Researcher: The site on this Pseudomonadota DUF2239 family protein mixes greasy helical side chains with histidines and aspartates. How can an antibody Fv cover the hydrophobic surface while giving the polar groups partners?

The target sequence is VRFLGQQPLHEVRQRQRRSQSGRARQAQERAYHFMNAMAGDLPGFEEATRALFAGDREGFAERIAGWPTDVREHAAWLASDGES

The starting Fv is VH: QVQLQESGPGLVKPSETLSLTCTVSGGSISNKNDLWGWIRQPPGKGLEWIGSILVIGFEKYNPSLKSRVTISVDTSKNQFSLKMNSMTAADTAVYYCARAGTLYDSSGRKVSGNAFDYWGQGTLVTVSS VL: QSALTQPPSVSGAPGQRVAISCTGSSAYIGKDKRVHWYQQLPRTAPKLLIYGNSNRPSGVPDRFSGSQSGTSASLVITGLQPEDEADYFCQSSDSSTLVLVFGTGTKVTVL

Modelled complex:
């Protein structure tokens, strides 16, 4: 059993996976809060939200395609964890 | 109940930078759904939106002012701030901070965006030598 | 020049109806746009009066109503009261750029 420097290797890998999953969830939550503030009464908001939290990137992009450009681009950027 | 209060200098010399702070009480600036804005009103004239920010980092500015305006948030002090560079006499105005929260219609549907439901009392900023 | 135009003033006697127009291009007022209205009593901050074209916040009397048709929005005050003497501003945003614009303002005078 090794930590980090002294942590068990299994826990480091689990922590890395949980960190990636947690990062994805945090990106989805940030995108949601932005969308709720800026797009909550735009057409397709509910469907976009469902696609967002389902991890359906193609469906999400389709649902927001008609939104104002600044809103759409920023929502997509947040949802992708800033990786664009 | 949410309350907003502007603070900062009432007199600014031409070419200097205005720095104003809005202190939020009765609510949290950390709310990720709320839009925090600055609006100004020259004496005897109408309202002009300066800019708005979400705590998650999204910000938008009036295009006519964008080159010299910055809005920032300090969640530890429950405050947000306005900096405006290169002040001139034309910038003399009452400056308001305001919040645009999520509102709902009678059917429970969101009316998102841009309706400022809470305002500070305003602070007069005079630009004079 | 503001993208949202209002008459500079309107007046009415107590109990009468007054209407304030707010007109602009389809970038600001139209089918999928939202117009908000603010009341500014003398020497005070603006107060949200109507949001999303026609909704009233809690505490706003039902003699205030808002509507939107075409590229025009309207605020109507029925049963005009002396305390309604104030400046009224409409506000919208460009849904593409999110740039917010206030109307030119209307002074309501109670005769």
């Amino acid at each position: 059993v090794r930590f980090l420097g002294q942590q068990p290797l299994h826990e480091v890998r689990q922590r890395q996976r949980r960190s990636q999953s947690g990062r994805a969830r945090q990106a989805q939550e940030r995108a949601y809060h932005f969308m709720n503030a800026m797009a909550g009464d735009l057409p397709g908001f509910e469907e976009a939200t469902r696609a967002l939290f389902a991890g359906d990137r193609e469906g999400f992009a389709e649902r927001i395609a008609g939104w104002p450009t600044d809103v759409r681009e920023h929502a997509a950027w947040l949802a992708s964890d800033g990786e664009s | 109940q949410v309350q907003l209060q502007e603070s900062g200098p009432g007199l600014v010399k031409p070419s200097e930078t205005l720095s104003l702070t809005c202190t939020v009480s009765g609510g949290s600036i950390s709310n990720k759904n709320d839009l925090w804005g600055w609006i100004r009103q020259p004496p005897g004239k109408g309202l002009e939106w300066i800019g708005s920010i979400l705590v998650i980092g999204f910000e938008k500015y009036n295009p006519s002012l964008k080159s010299r305006v910055t809005i920032s948030v300090d969640t530890s002090k429950n405050q947000f701030s306005l900096k405006m560079n290169s002040m001139t006499a034309a910038d003399t105005a009452v400056y308001y901070c305001a919040r645009a929260g999520t509102l709902y219609d009678s059917s429970g549907r969101k009316v998102s965006g841009n309706a400022f439901d809470y305002w500070g009392q305003g602070t007069l900023v005079t630009v004079s030598s | 020049q503001s993208a949202l135009t209002q008459p500079p003033s309107v007046s009415g006697a107590p109990g009468q109806r007054v209407a304030i127009s707010c007109t602009g291009s389809s970038a600001y007022i139209g089918k999928d746009k939202r117009v908000h209205w603010y009341q500014q009593l003398p020497r005070t901050a603006p107060k949200l009066l109507i949001y999303g074209n026609s909704n009233r916040p809690s505490g706003v009397p039902d003699r205030f109503s808002g509507s939107q048709s075409g590229t025009s929005a309207s605020l109507v005050i029925t049963g005009l009261q002396p305390e309604d003497e104030a400046d009224y501003f409409c506000q919208s945003s460009d849904s593409s750029t999110l740039v917010l614009v206030f109307g030119t303002g209307t002074k309501v005078t109670v005769l």

Modeller: That depends on which side chain meets which patch. All structures and binding effects here are computed, not measured, and reflect how a structure prediction model rates the interface. Numbering is sequential along each chain. Each round is compared with the template, the best design so far.

Researcher: What does VH N33D+L35E do?

Modeller: Predicted affinity falls. In the template, VH N33 hydrogen-bonds to target H33 and VH L35 grazes target M38. The variant has no reliable pose. A charge beside methionine may be costly, but the two substitutions can't be separated.

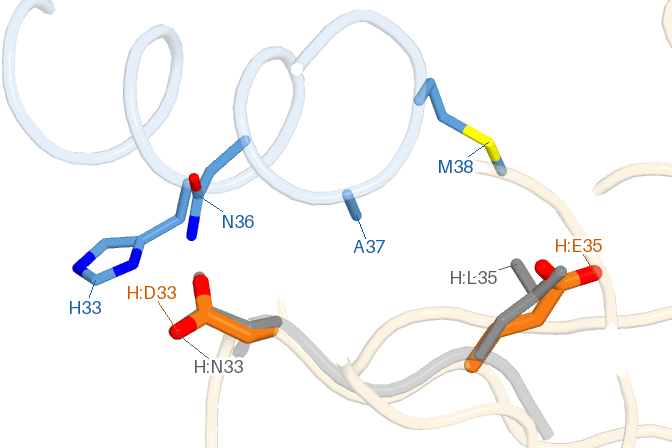
VH N33D+L35E near target H33 and M38, with old side chains gray, new ones orange and target residues blue. Each close-up shows one of several predicted models, with close polar atoms joined by dashes; the discussion ignores those that don't recur across predictions.

Researcher: And VH S112R + VL R34L?

Modeller: Predicted affinity drops, and no dependable pose emerges. VH S112 hydrogen-bonds to target N36, G40 and D41, while VL R34 forms a salt bridge with that aspartate. Leucine cannot make the bridge, and arginine may be too bulky for the serine's place.

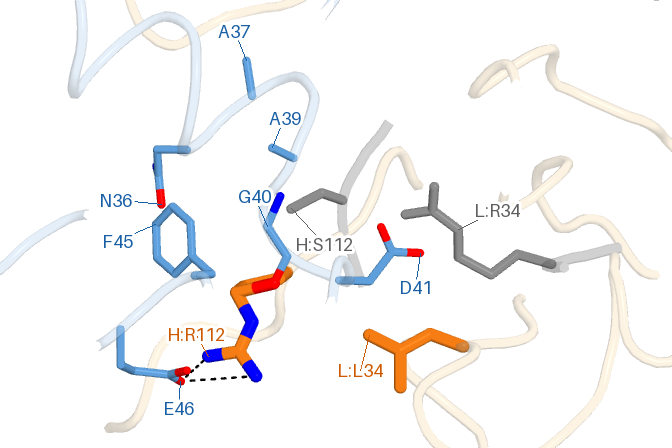
VH S112R + VL R34L by target N36, G40 and D41.

Researcher: How about VH K32R+L35A?

Modeller: Again predicted affinity falls. VH K32 lies against target H33, and arginine keeps its charge and reach. Alanine shortens the side chain near target M38, but without a trustworthy pose the cause stays open.

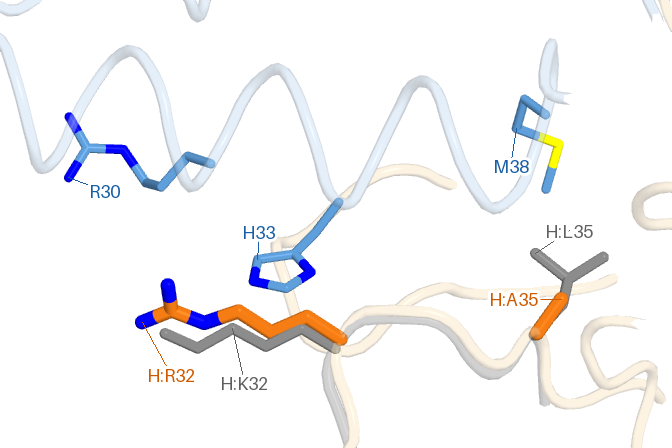
VH K32R+L35A near target H33 and M38.

Researcher: What happens with VH K32G+K110S?

Modeller: The pair lowers predicted affinity. Besides the VH K32 contact, the template has VH K110 hydrogen-bonding to target N36 and resting on N36 and G40. Short replacements presumably lose that reach, though their placement is uncertain.

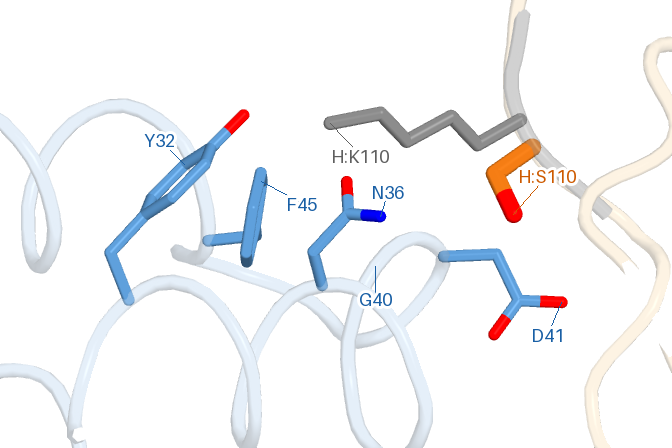
VH K110S, overlaid on the template's pose, near target N36 and G40.

Researcher: And VH I56D+F58W?

Modeller: Predicted affinity goes down. Both original CDR-H2 residues press on target F34, and VH F58 also meets target H74. A carboxylate or a larger ring could upset this patch, but no convincing pose shows how.

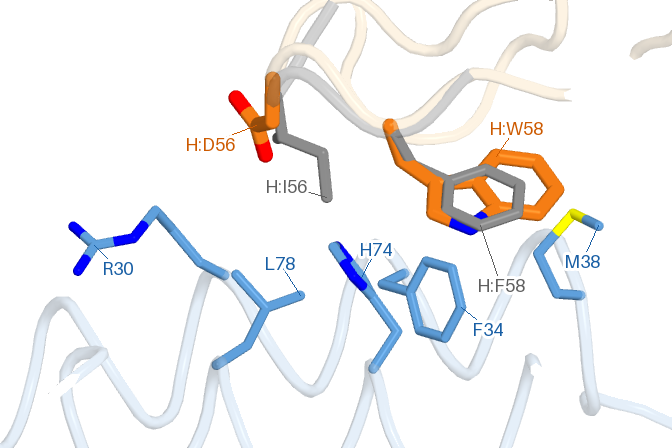
VH I56D+F58W, overlaid on the template's pose, beside target F34 and H74.

Researcher: What about VH K60R + VL S96T?

Modeller: Predicted affinity is about the same, so the template stays. Arginine preserves the salt bridge from VH K60 to target D70, suggesting that either cation serves. VL S96 only skims the target, whereas threonine there makes backbone hydrogen bonds with target T69 and D70, to no evident benefit.

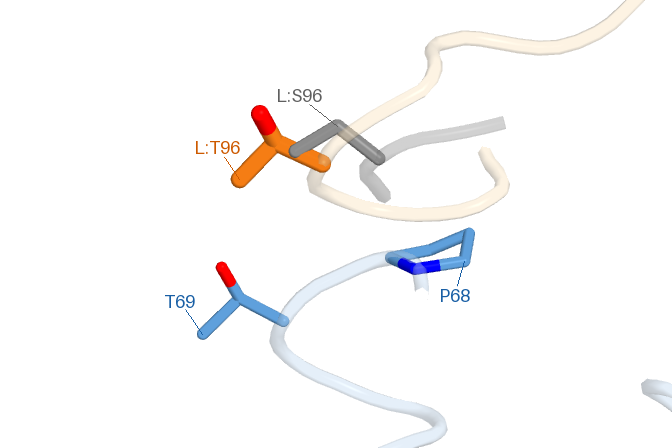
VL S96T beside target P68 and T69.

Researcher: How does VH K32R + VL L98G fare?

Modeller: Predicted affinity holds roughly level, and neither substitution is kept. Arginine still lies on target H33, while glycine gives up the leucine's packing on target M38 and V71. The pose shifts: VH K110 loses its contacts, but VH R109 pairs with target E46 and CDR-H2 gains packing, perhaps compensating. With VH K32R tolerated here, VH L35A becomes the likelier cause of the earlier fall.

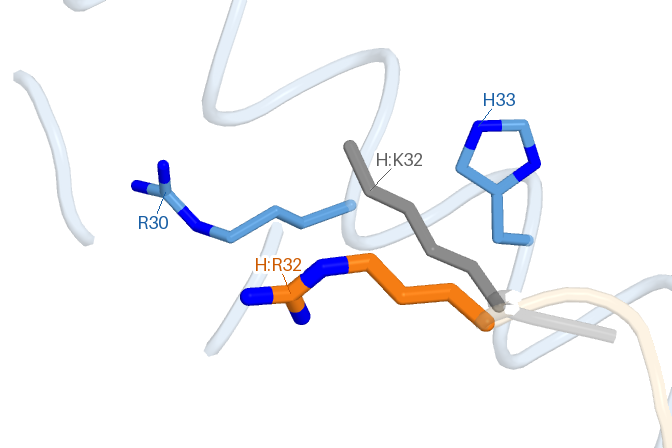
VH K32R near target R30 and H33.

Researcher: What of VH K32L+N33D+G113Q + VL K33R?

Modeller: Predicted affinity rises, and all four enter the template. VH L32 takes over the packing on target H33, and VH D33 keeps the hydrogen bond to that histidine while also resting against it. VH Q113 trades glycine's backbone bond to target A37 for packing. VL R33 just reaches target L42, where lysine had no steady partner.

Elsewhere, VH I56 moves from target F34 to L78. No single substitution can take the credit, but VH N33D is evidently tolerable, which casts suspicion on VH L35E in the first round.

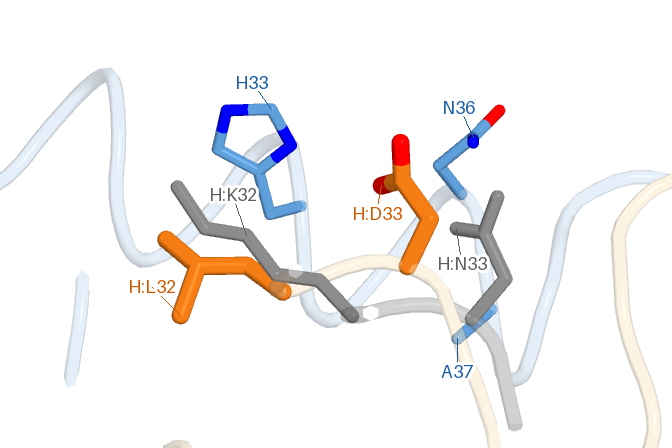
VH K32L+N33D around target H33, N36 and A37.

Researcher: And VH I56T+N114K?

Modeller: Up goes predicted affinity, and both are carried forward. VH I56 packs against target R30 and L78. Threonine keeps the L78 contact and adds a hydrogen bond to target H74, so its methyl and hydroxyl plausibly suit a spot where leucine adjoins histidine. VH K114 rests on target A37, where asparagine had no lasting contact, while VH Q113 leaves that alanine.

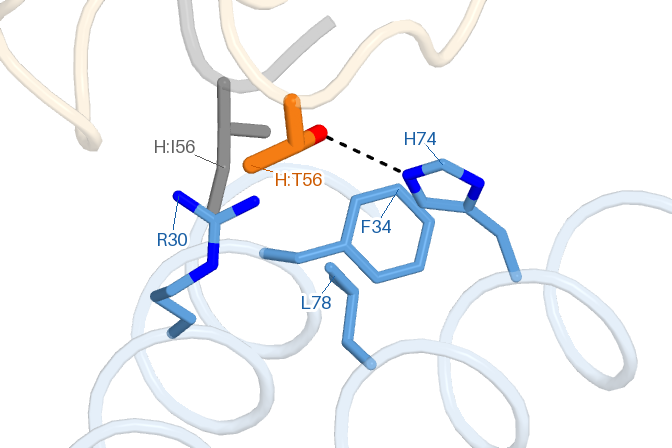
VH I56T among target R30, H74 and L78.

Researcher: What does VH T56I+R109N do?

Modeller: Predicted affinity falls sharply. Isoleucine cannot hydrogen-bond to target H74, and it also leaves L78, touching R30 instead. VH 109 has no steady target contact with either side chain. That points toward the loss of threonine, although removing the arginine could matter indirectly.

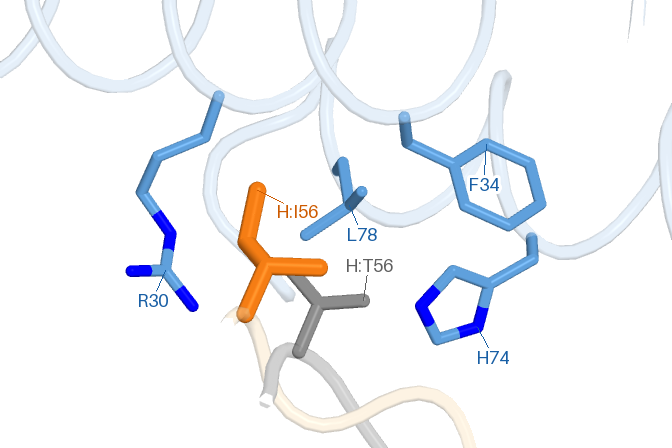
VH T56I near target R30, H74 and L78.

Researcher: How about VH L32R + VL L98Y?

Modeller: There is a large fall in predicted affinity. VH R32 keeps target H33 but loses the leucine's contact with R30. VL L98 sits on target M38, L42 and P68; tyrosine loses L42 and hydrogen-bonds to the M38 backbone. The pose shifts, and VH T56 parts from target H74 and L78. New hydrogen bonds apparently don't repay that disruption.

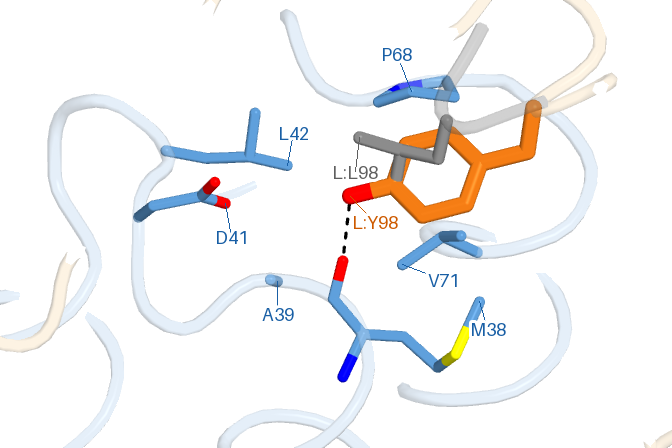
VL L98Y by target M38, L42 and P68.

Researcher: And VH F58L+S112G?

Modeller: Predicted affinity drops steeply. VH F58 spans target F34, M38, D70, V71 and H74, and leucine keeps all but V71. Glycine loses the serine's packing on target G40. These changes look modest for such a fall. A flat ring may fill the space better, or glycine may loosen CDR-H3.

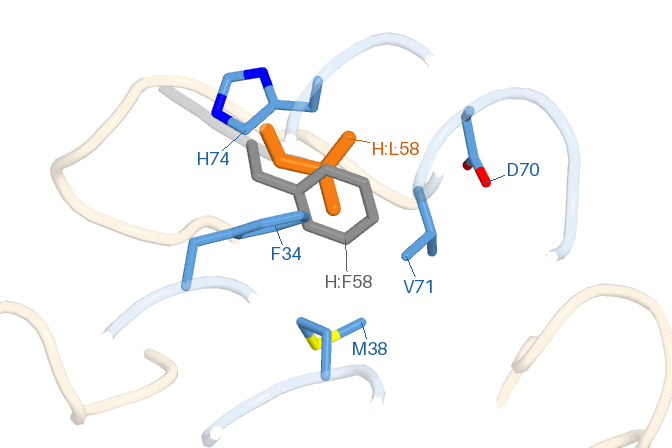
VH F58L among target F34, M38, V71 and H74.

Researcher: What about VH F58Q+Q113F?

Modeller: Predicted affinity is far lower, with no credible pose. Glutamine replaces the ring on that largely hydrophobic patch, while phenylalanine cannot make the hydrogen bond that VH Q113 now has with target D41. Each side chain seems mismatched to its surroundings.

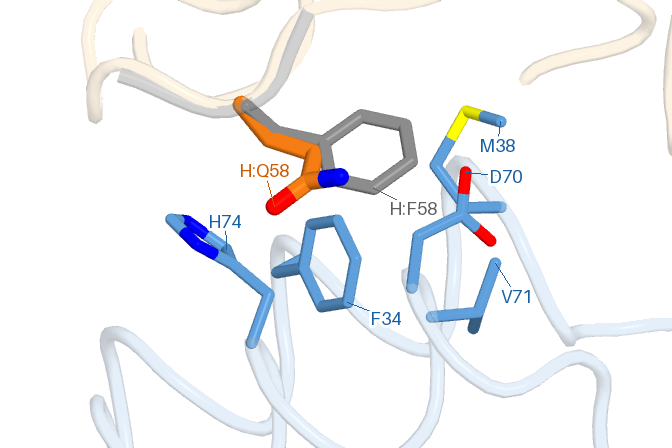
VH F58Q, overlaid on the template's pose, near target F34, M38 and H74.

Researcher: What comes of VL R33F+L98I?

Modeller: A steep fall in predicted affinity. In this template VL R33 forms a salt bridge with target D41, and phenylalanine finds no steady partner. Isoleucine keeps target P68 but exchanges M38 and L42 for V71. The lost charge pair and the altered branching could both contribute.

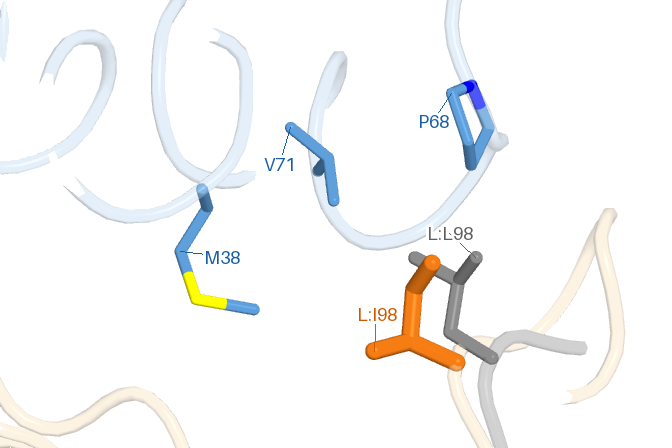
VL L98I by target M38, P68 and V71, with the template overlaid on the new pose.

Researcher: And VH L54Y + VL D32T?

Modeller: Predicted affinity rises, making this the template. VH L54 lies on target F34 and M38. Tyrosine covers F34 and A37 and hydrogen-bonds to the target H33 backbone, so it offers both a ring and a polar tip. VH L35 now packs on target M38, though VH D33 lets go of the histidine. VL 32 merely brushes target D41 before and after, but removing a negative charge near that aspartate may also help.

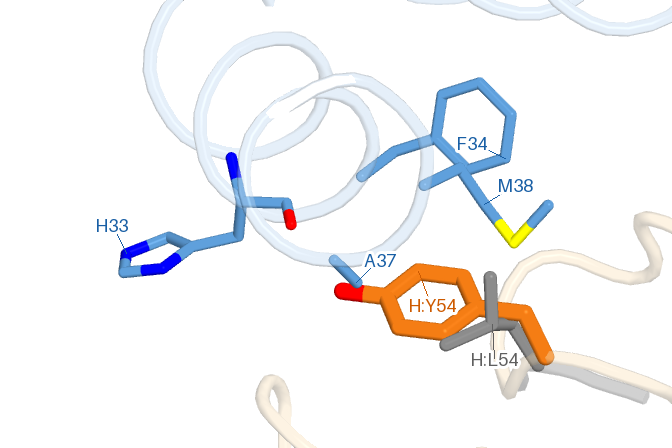
VH L54Y beside target H33, F34 and A37.

Researcher: How does VH L35E+Y54M+T56A+S112R do?

Modeller: Predicted affinity falls a long way, and the pose can't be trusted. Methionine and alanine lack the hydroxyls that bond to target H33 and H74. Glutamate replaces the leucine on target M38, and arginine replaces the small serine against target D41. Any of these could contribute.

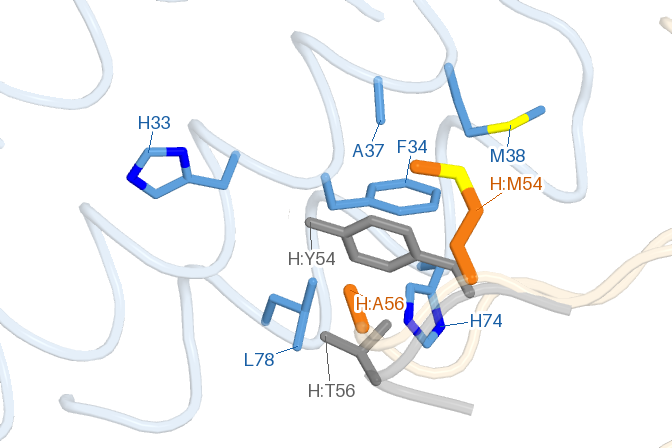
VH Y54M+T56A, overlaid on the template's pose, near target H33, F34 and H74.

Researcher: What about VH Y54W + VL R33K?

Modeller: The pair sharply reduces predicted affinity. Tryptophan packs on target H33, F34 and L78, but loses A37 and the tyrosine's backbone hydrogen bond. Lysine only grazes target D41, where arginine made a salt bridge. Keeping an aromatic ring and a positive charge seems insufficient without the geometry for those bonds.

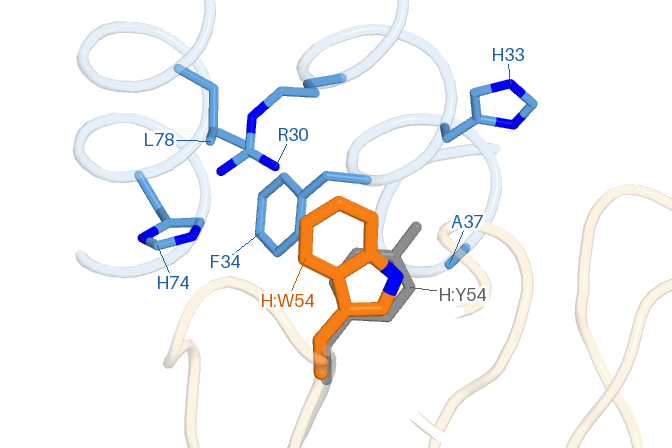
VH Y54W among target H33, F34, A37 and L78.

Researcher: And VH L32K+Y54L?

Modeller: Predicted affinity falls heavily. Lysine still rests on target H33. Leucine at VH 54 covers target F34, A37 and M38 but cannot bond to the H33 backbone. VH L35 also loses target M38, and VH T56 loses H74 and L78, suggesting that tyrosine helps seat its neighbors, although the lysine may share responsibility.

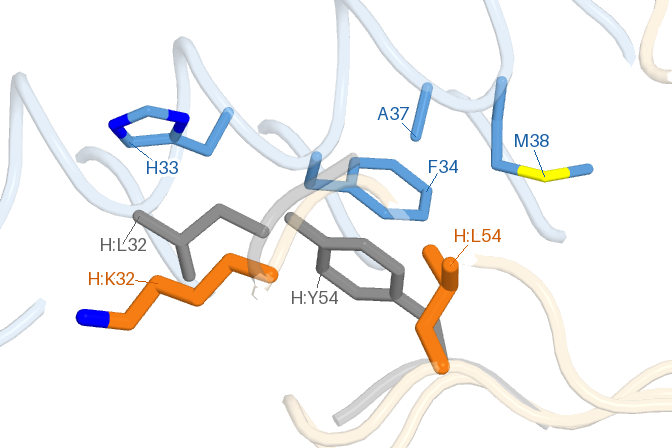
VH L32K+Y54L near target H33, F34 and M38.

Researcher: Which design comes out best overall?

Modeller: The one carrying VH K32L+N33D+L54Y+I56T+G113Q+N114K + VL D32T+K33R. Its predicted affinity is far above the starting design's, and its interface is modelled with confidence.

Its sequence is VH: QVQLQESGPGLVKPSETLSLTCTVSGGSISNLDDLWGWIRQPPGKGLEWIGSIYVTGFEKYNPSLKSRVTISVDTSKNQFSLKMNSMTAADTAVYYCARAGTLYDSSGRKVSQKAFDYWGQGTLVTVSS VL: QSALTQPPSVSGAPGQRVAISCTGSSAYIGKTRRVHWYQQLPRTAPKLLIYGNSNRPSGVPDRFSGSQSGTSASLVITGLQPEDEADYFCQSSDSSTLVLVFGTGTKVTVL

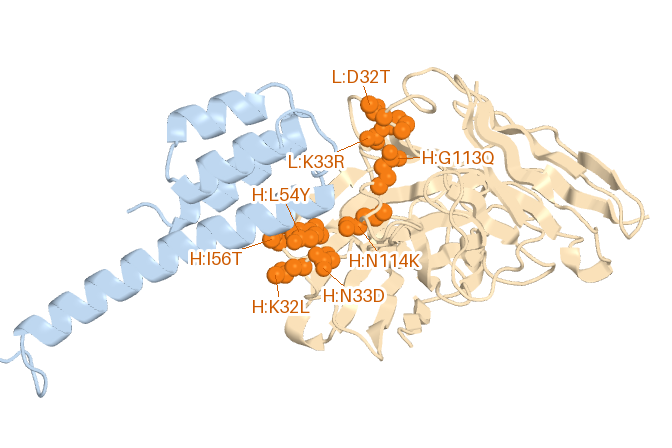
The whole final complex, with the target pale blue, the binder pale orange and side chains that differ from the start as orange spheres.

Researcher: So what does this target want from a binder?

Modeller: The predictions favor hydrophobic packing bordered by well-placed polar bonds. In CDR-H2, that means phenylalanine at VH 58 across target F34, M38, V71 and H74, tyrosine at VH 54 reaching the H33 backbone, and threonine at VH 56 serving both H74 and L78. Leucines at VH 32, VH 35 and VL 98 cover target H33, M38 and the L42/P68 patch, while VH K114 rests on A37.

The target's aspartates suit positive partners: lysine or arginine at VH 60 for D70, and arginine at VL 33 for D41, with a small serine at VH 112 alongside.

The predictions disfavor designs that put acid at VH 35 or 56, replace the VH 58 phenylalanine, remove the VH 54 or 56 hydroxyls, or place arginine at VH 112. Since substitutions always come in groups, these preferences for individual positions remain inferences.